# Minibinder mutations against an Actinomycetes carrier domain-containing protein

The target was a carrier domain-containing protein from Actinomycetes, possibly a single domain of it.

Target sequence: MVGVPITYEAVVDGIRVGVSRAKGVALAPEDITDSTPLWSADELGQPCLALDSLDVLELIVFLEDEYGWDLPESSIDAYDCKSVGDLATMVIEHMRGKP

Starting binder: SYYQQRIARALRRLVRRAQRRGARDPRVLGRLRDKIDRIERDPRVDVLAVLAEIKRDFIELFRVAGLPGVEPFVRFIDHLTPDVRAYNAYLAAN

Co-folded model of the target and the binder:
């Protein structure tokens, strides 16, 4: 199969890097899965990223800069995503629709 | 404070995004930049009051340009506002 410029896994890793930059912490690849919650620290047995609104904006801007996108301000829908996987899916769907 | 610096950085990124979309009236941009500078530099600034003004300035910026798509800018500030309120309450309690 001829190379695909971006994969779901690459987006998940981009989210890890973007969150690391936004929060000023070093997240290892094993610290994040697609089920990792973005916001809430209240779910049991699973660490969350505990993003605030500033973190989300910085993450979205990082992803736009990294991938050369103008992510639609349906980046609004990022605030409605629950997990890393939700956000990664939103990014991938945007990329597939972008000319 | 560090939190005020983070807010200012995020708002400047929003201004750059608005400019890239064509929302570039220099008078409104100037007001936005001045308010963002106040948030960054003045530790006694009422950040909530200034955020409300910045929200109105983004609305005006897109209105003057005749551009759609201000909603994400407004929604960001709406999401940020309760976070700032909680932070202010934390500071008052500690």
């Amino acid at each position: 199969m001829v190379g695909v410029p971006i994969t779901y896994e690459a987006v998940v890793d981009g989210i890890r890097v973007g969150v690391s930059r936004a929060k000023g912490v070093a997240l290892a690849p094993e610290d994040i899965t697609d089920s990792t919650p973005l916001w809430s620290a209240d779910e049991l047995g699973q660490p969350c990223l505990a993003l605030d609104s500033l973190d989300v904006l910085e993450l979205i801007v990082f992803l736009e800069d990294e991938y050369g996108w103008d992510l639609p301000e349906s980046s609004i829908d990022a605030y409605d995503c629950k997990s890393v996987g939700d956000l990664a899916t939103m990014v991938i769907e945007h990329m597939r629709g972008k000319p | 404070s560090y939190y005020q610096q983070r807010i200012a950085r995020a708002l400047r990124r929003l201004v750059r995004r608005a400019q890239r979309r064509g929302a570039r009236d220099p008078r409104v941009l100037g007001r936005l930049r001045d308010k963002i500078d106040r948030i960054e530099r003045d530790p006694r600034v009422d950040v909530l009051a200034v955020l409300a003004e910045i929200k109105r300035d983004f609305i005006e910026l897109f209105r003057v340009a005749g551009l759609p798509g201000v909603e994400p800018f407004v929604r960001f500030i709406d999401h940020l506002t309760p976070d700032v309120r909680a932070y202010n309450a934390y500071l008052a309690a500690n």

All structures and binding outcomes here were predicted by computation, and none was measured.

## Helices 4 and 1 against target E73 and E64

Round 1 made the mutation F73->Y in binder helix 4, and the predicted effect was positive. The phenylalanine had made no lasting contact with the target. The tyrosine hydrogen-bonded to target E73 and rested against target I76, although binder I7 lost its contact with target L54. The added hydroxyl probably gave the ring a polar anchor beside a hydrophobic surface. Y73 was carried forward.

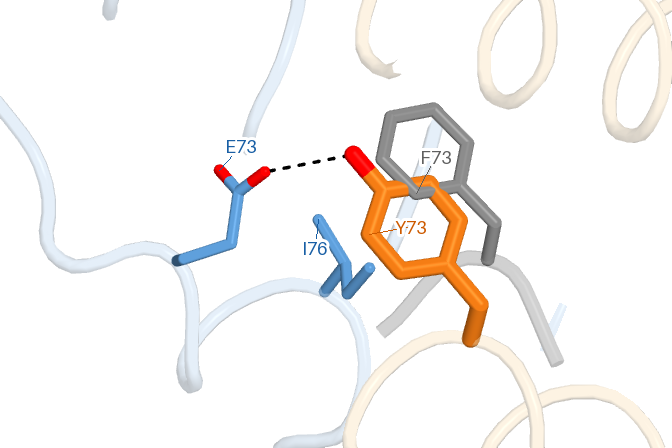
Binder F73->Y beside target E73 and I76, with the old side chain in gray, the new one in orange and target residues in blue. The close-ups each come from a single predicted structure, whose polar contacts are dashed; the text goes by what most predictions agree on, which may be fewer bonds.

In round 2, R13->Y in binder helix 1 was predicted to stabilize the complex further. The arginine had formed a salt bridge with target E58 and touched V61. The tyrosine lay across target L57, I60, V61 and E64 and hydrogen-bonded to E64, while binder R6 picked up the bridge to E58. An aromatic ring with a polar tip seemed well suited to this hydrophobic patch and its acidic edge. The binder with Y13 and Y73 became the best design so far.

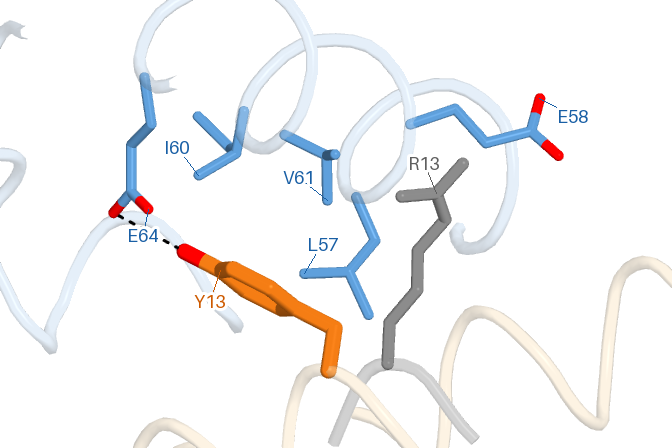
Binder R13->Y with target L57, E58, I60, V61 and E64.

## The surface around target I76, L57 and L54

Round 3 tried Y73->L in helix 4, which scored far below the best design so far. The tyrosine's hydrogen bond to target E73 and its packing against E73 and I76 disappeared, and the leucine found no consistent partner. Hydrophobicity alone was apparently not enough at a site that called for reach and a hydrogen-bond donor. Y73 stayed.

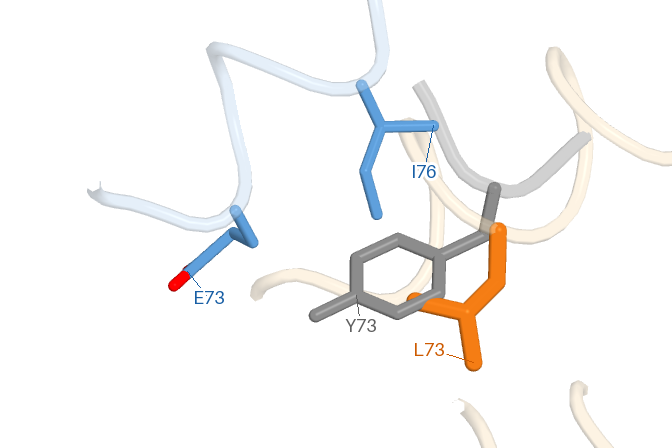
Binder Y73->L next to target E73 and I76.

F76->H, in the same helix, brought a large predicted loss in round 4. The phenylalanine had sat against target S53 and L57. The histidine kept L57 but traded S53 for target I76 and Y79, hydrogen-bonding to the latter. Nearby, binder Y13 lost target L57 and binder L14 lost target I76, suggesting that the smaller, more polar ring unsettled the surrounding hydrophobic cluster. The mutation was dropped.

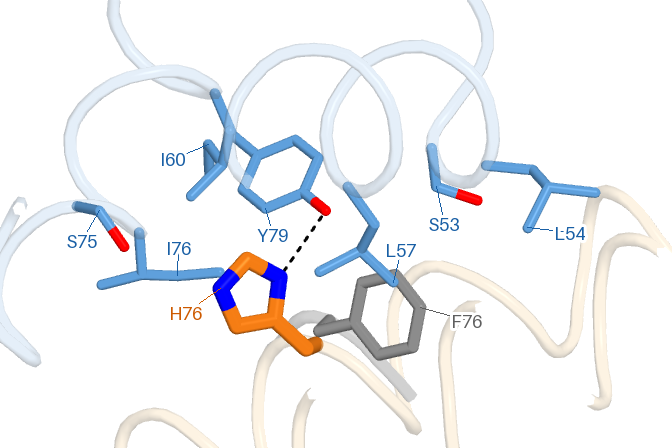
Binder F76->H among target residues including S53, L57, I76 and Y79.

Round 5 introduced R17->L in helix 1 and was predicted to destabilize the complex. The arginine had formed salt bridges with target E64 and E73, leaned on E73 and donated a hydrogen bond to the backbone of target L71. The leucine touched only target I76. That nonpolar contact was probably a poor exchange for a charged network spanning this acidic region, and R17 was retained.

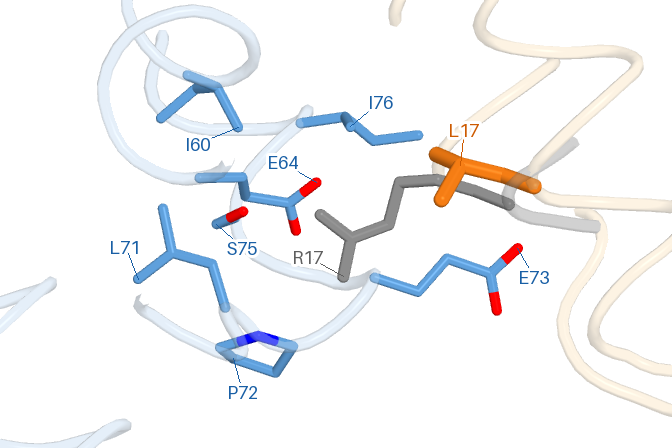
Binder R17->L near target E64, L71, E73 and I76.

In round 6, L80->F in helix 4 was predicted to be highly damaging. Both side chains lay against target L54, and the changes elsewhere looked harmless, including new salt bridges from binder R6 to target D52 and from binder R9 to target E58. The contacts did not explain the result, though the rigid ring may have fitted less well than leucine. The binder kept L80.

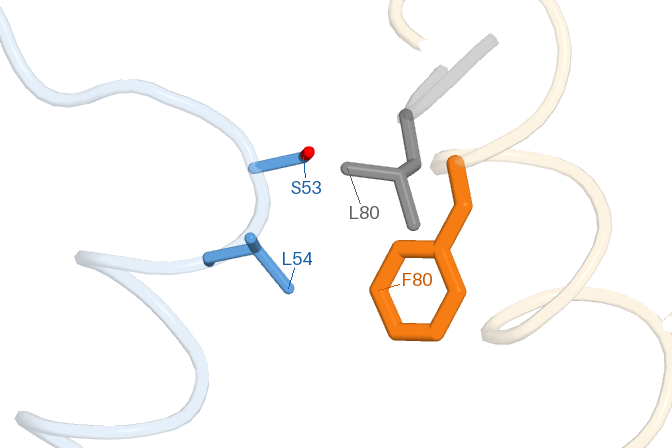
Binder L80->F alongside target S53 and L54.

Round 7 placed R17->M in helix 1, with a negative predicted effect. The methionine made nonpolar contact with target E73 and I76, but could not reproduce the arginine's salt bridges to E64 and E73 or its hydrogen bond to the L71 backbone. Together with the leucine result, this suggested that a long, flexible side chain was insufficient without the charged end. The mutation was not kept.

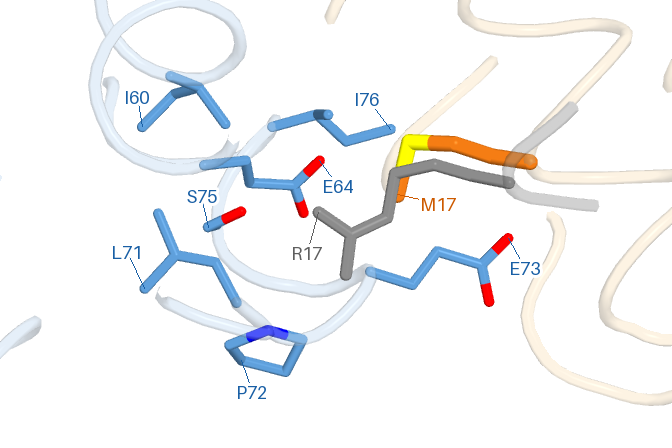
Binder R17->M with target E64, L71, E73 and I76.

L80->P in round 8 was predicted to destabilize the complex strongly. Where the leucine had met target L54, the proline only grazed target S53 and Y79, and neighbouring binder H79 lost its hydrogen bond to target D77. Proline also lacks the backbone NH that a helix uses for hydrogen bonding, so it may have strained helix 4 as well as removing a hydrophobic contact. L80 remained.

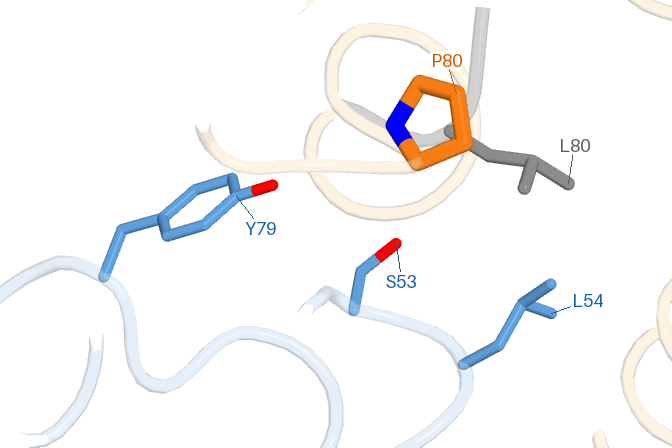
Binder L80->P beside target S53, L54 and Y79.

## The polar edges at target D77 and D55

Round 9 made H79->Q in helix 4, which was predicted to be tolerated, scoring about level with the best design so far. The histidine had hydrogen-bonded to target D77 and rested on target Y79. The glutamine hydrogen-bonded to target S53 instead, while binder R75 came into contact with Y79. These exchanges plausibly cancelled out. With no clear predicted gain, H79 was left in place.

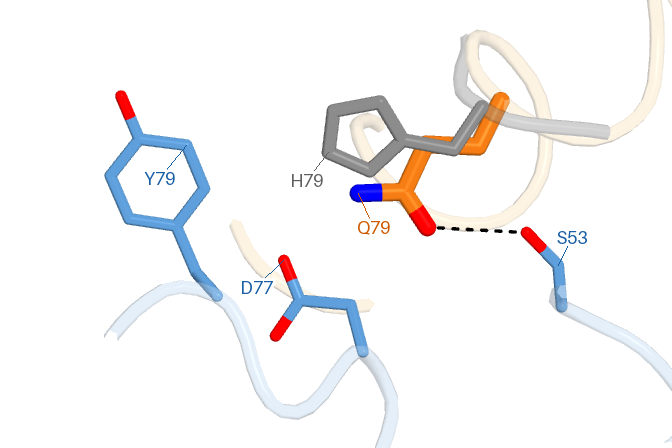
Binder H79->Q with target S53, D77 and Y79.

In round 10, R6->K in helix 1 gave a predicted loss. The arginine had covered target L54 while forming salt bridges with D55 and E58. The lysine preserved the L54 contact and the D55 bridge, but touched E58 without pairing with its charge. Binder R9 gained a bridge to E58, apparently without making up the difference. Arginine's broad guanidinium group was probably better at spanning neighbouring carboxylates, and R6 was kept.

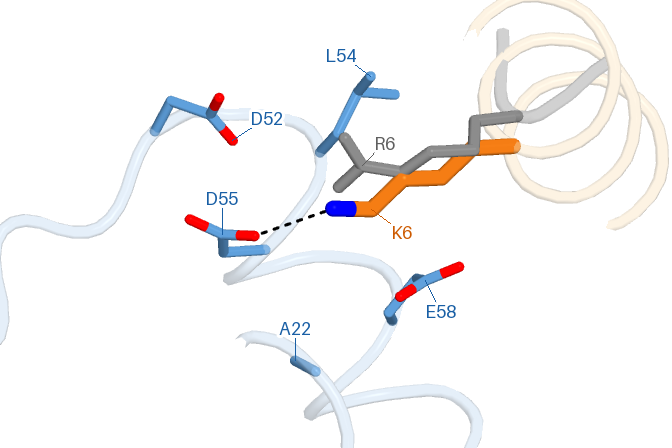
Binder R6->K near target D52, L54, D55 and E58.

## Target E73 and the adjoining hydrophobic patch

Round 11 tested Y73->R in helix 4, and it scored below the best design so far. The arginine formed a salt bridge with target E73 in place of the tyrosine's hydrogen bond, but gave up the ring's packing against E73 and I76. Binder L14 also came away from target I76. A complementary charge did not seem to repay the lost surface contact, so the mutation was set aside.

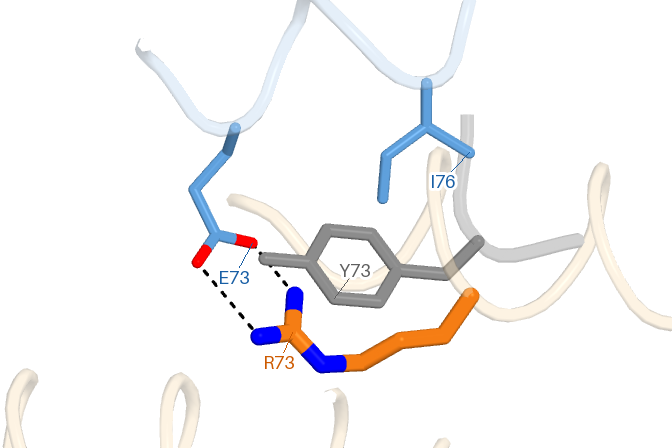
Binder Y73->R beside target E73 and I76.

For Y73->K in round 12, the predicted effect was strongly negative. The lysine likewise paired with target E73 without replacing the tyrosine's packing, and this time both L14 and P72 of the binder lost contact with target I76. Among the residues tried at binder position 73, only tyrosine engaged both the target's E73 and its I76, which may explain its advantage. Y73 was retained.

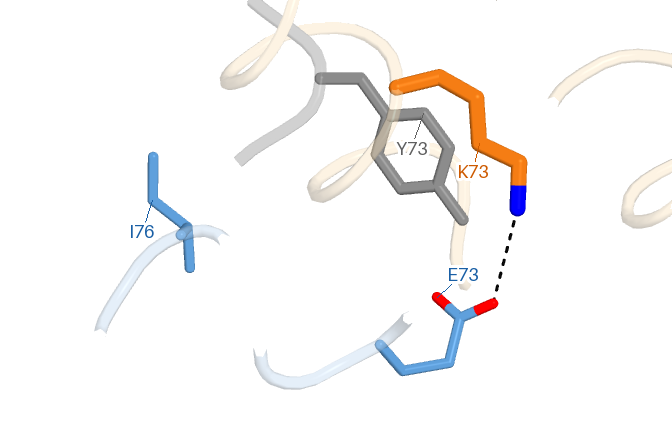
Binder Y73->K with target E73 and I76.

Round 13 reversed a charge in helix 1 with R17->E, producing a large predicted loss. The arginine's links to target E64, E73 and L71 all vanished, leaving the glutamate against target P72 alone. Binder L14 lost target L57 and I76, and binder R20 lost its bridge to target E64. Repulsion from the acidic surface probably disturbed this stretch of the helix, and the mutation was discarded.

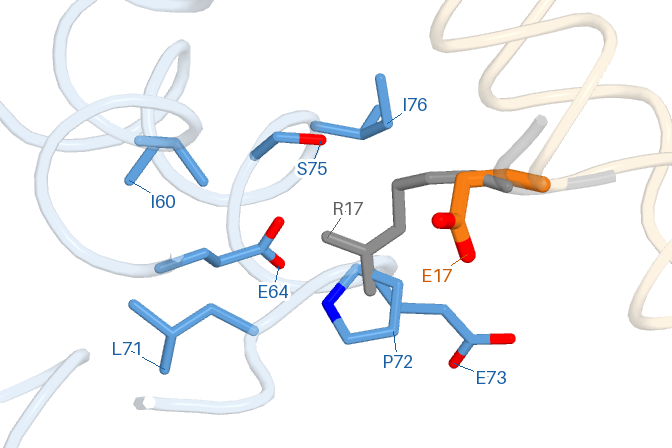
Binder R17->E near target E64, L71, P72 and E73.

In round 14, F76->I in helix 4 scored far below the best design so far. The isoleucine kept the phenylalanine's contact with target L57 and reached the target's own I76, but no longer touched target S53. Binder Y13 and L14 both lost target L57, and L14 also lost target I76. Since a polar ring and a branched hydrophobic residue each fared poorly, the cluster seemed to depend on phenylalanine's size and shape. F76 stayed.

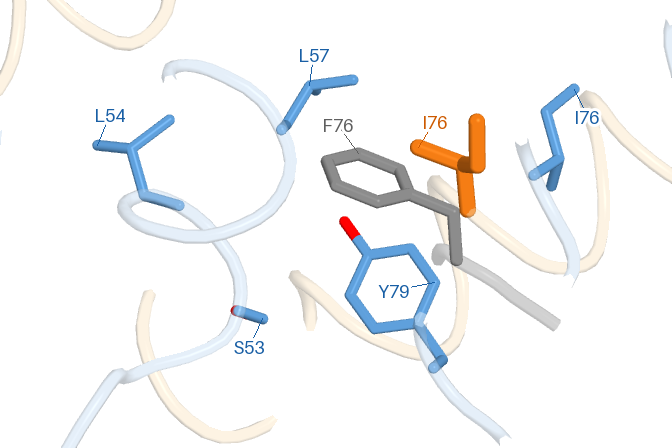
Binder F76->I among target S53, L54, L57, I76 and Y79.

R17->Y in helix 1, the mutation of round 15, was predicted to be severely damaging. The tyrosine hydrogen-bonded to target E64 and lay against target I76, but the arginine's salt bridges and backbone hydrogen bond were gone. Binder Y13 also lost its hold on E64, so the tyrosines, a helical turn apart, may have competed for the same carboxylate. The binder kept R17.

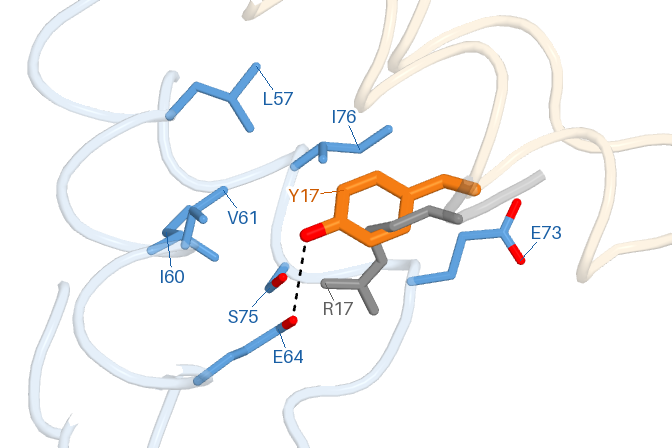
Binder R17->Y with target I60, E64, E73 and I76.

Round 16 made R21->N farther along helix 1, and the predicted effect was roughly neutral. The arginine had rested against target E73 and formed a salt bridge with it, whereas the asparagine offered a hydrogen bond to the same residue. With binder R17 and Y73 already engaging E73, a neutral polar contact may have been sufficient here. The mutation was not carried forward.

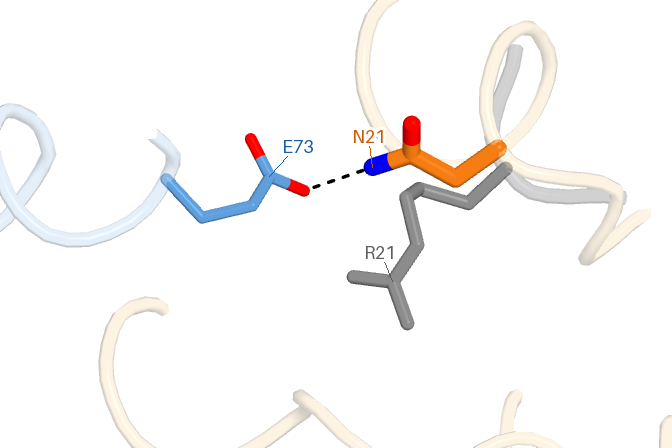
Binder R21->N next to target E73.

## The whole interface

The best design overall carried F73->Y and R13->Y. It scored far above the starting binder, and its interface was predicted with confidence.

Final binder: SYYQQRIARALRYLVRRAQRRGARDPRVLGRLRDKIDRIERDPRVDVLAVLAEIKRDFIELFRVAGLPGVEPYVRFIDHLTPDVRAYNAYLAAN

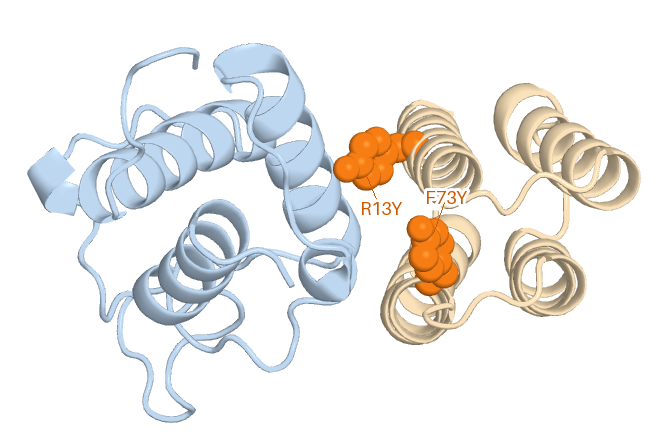
The final complex, with the target in pale blue, the binder in pale orange and the side chains changed by F73->Y and R13->Y as orange spheres.

The predictions favored a binder that covered the target's hydrophobic L54, L57, I60, V61 and I76 while pairing with the acidic residues around them. Tyrosine suited binder positions 13 and 73, where a ring could lie on nonpolar surface and hydrogen-bond to a glutamate. Phenylalanine at 76 and leucine at 80 were preferred for hydrophobic packing. Arginine was favored at 17, linking target E64, E73 and the L71 backbone, and at 6, spanning target D55 and E58. Binder positions 79 and 21 looked more forgiving, each accepting the neutral polar residue tried there.

The predictions argued against removing or reversing the charge at binder position 17, using lysine at 6, or replacing the tyrosine at 73 with an aliphatic or basic residue. They also disfavored smaller side chains at 76 and either phenylalanine or proline at 80.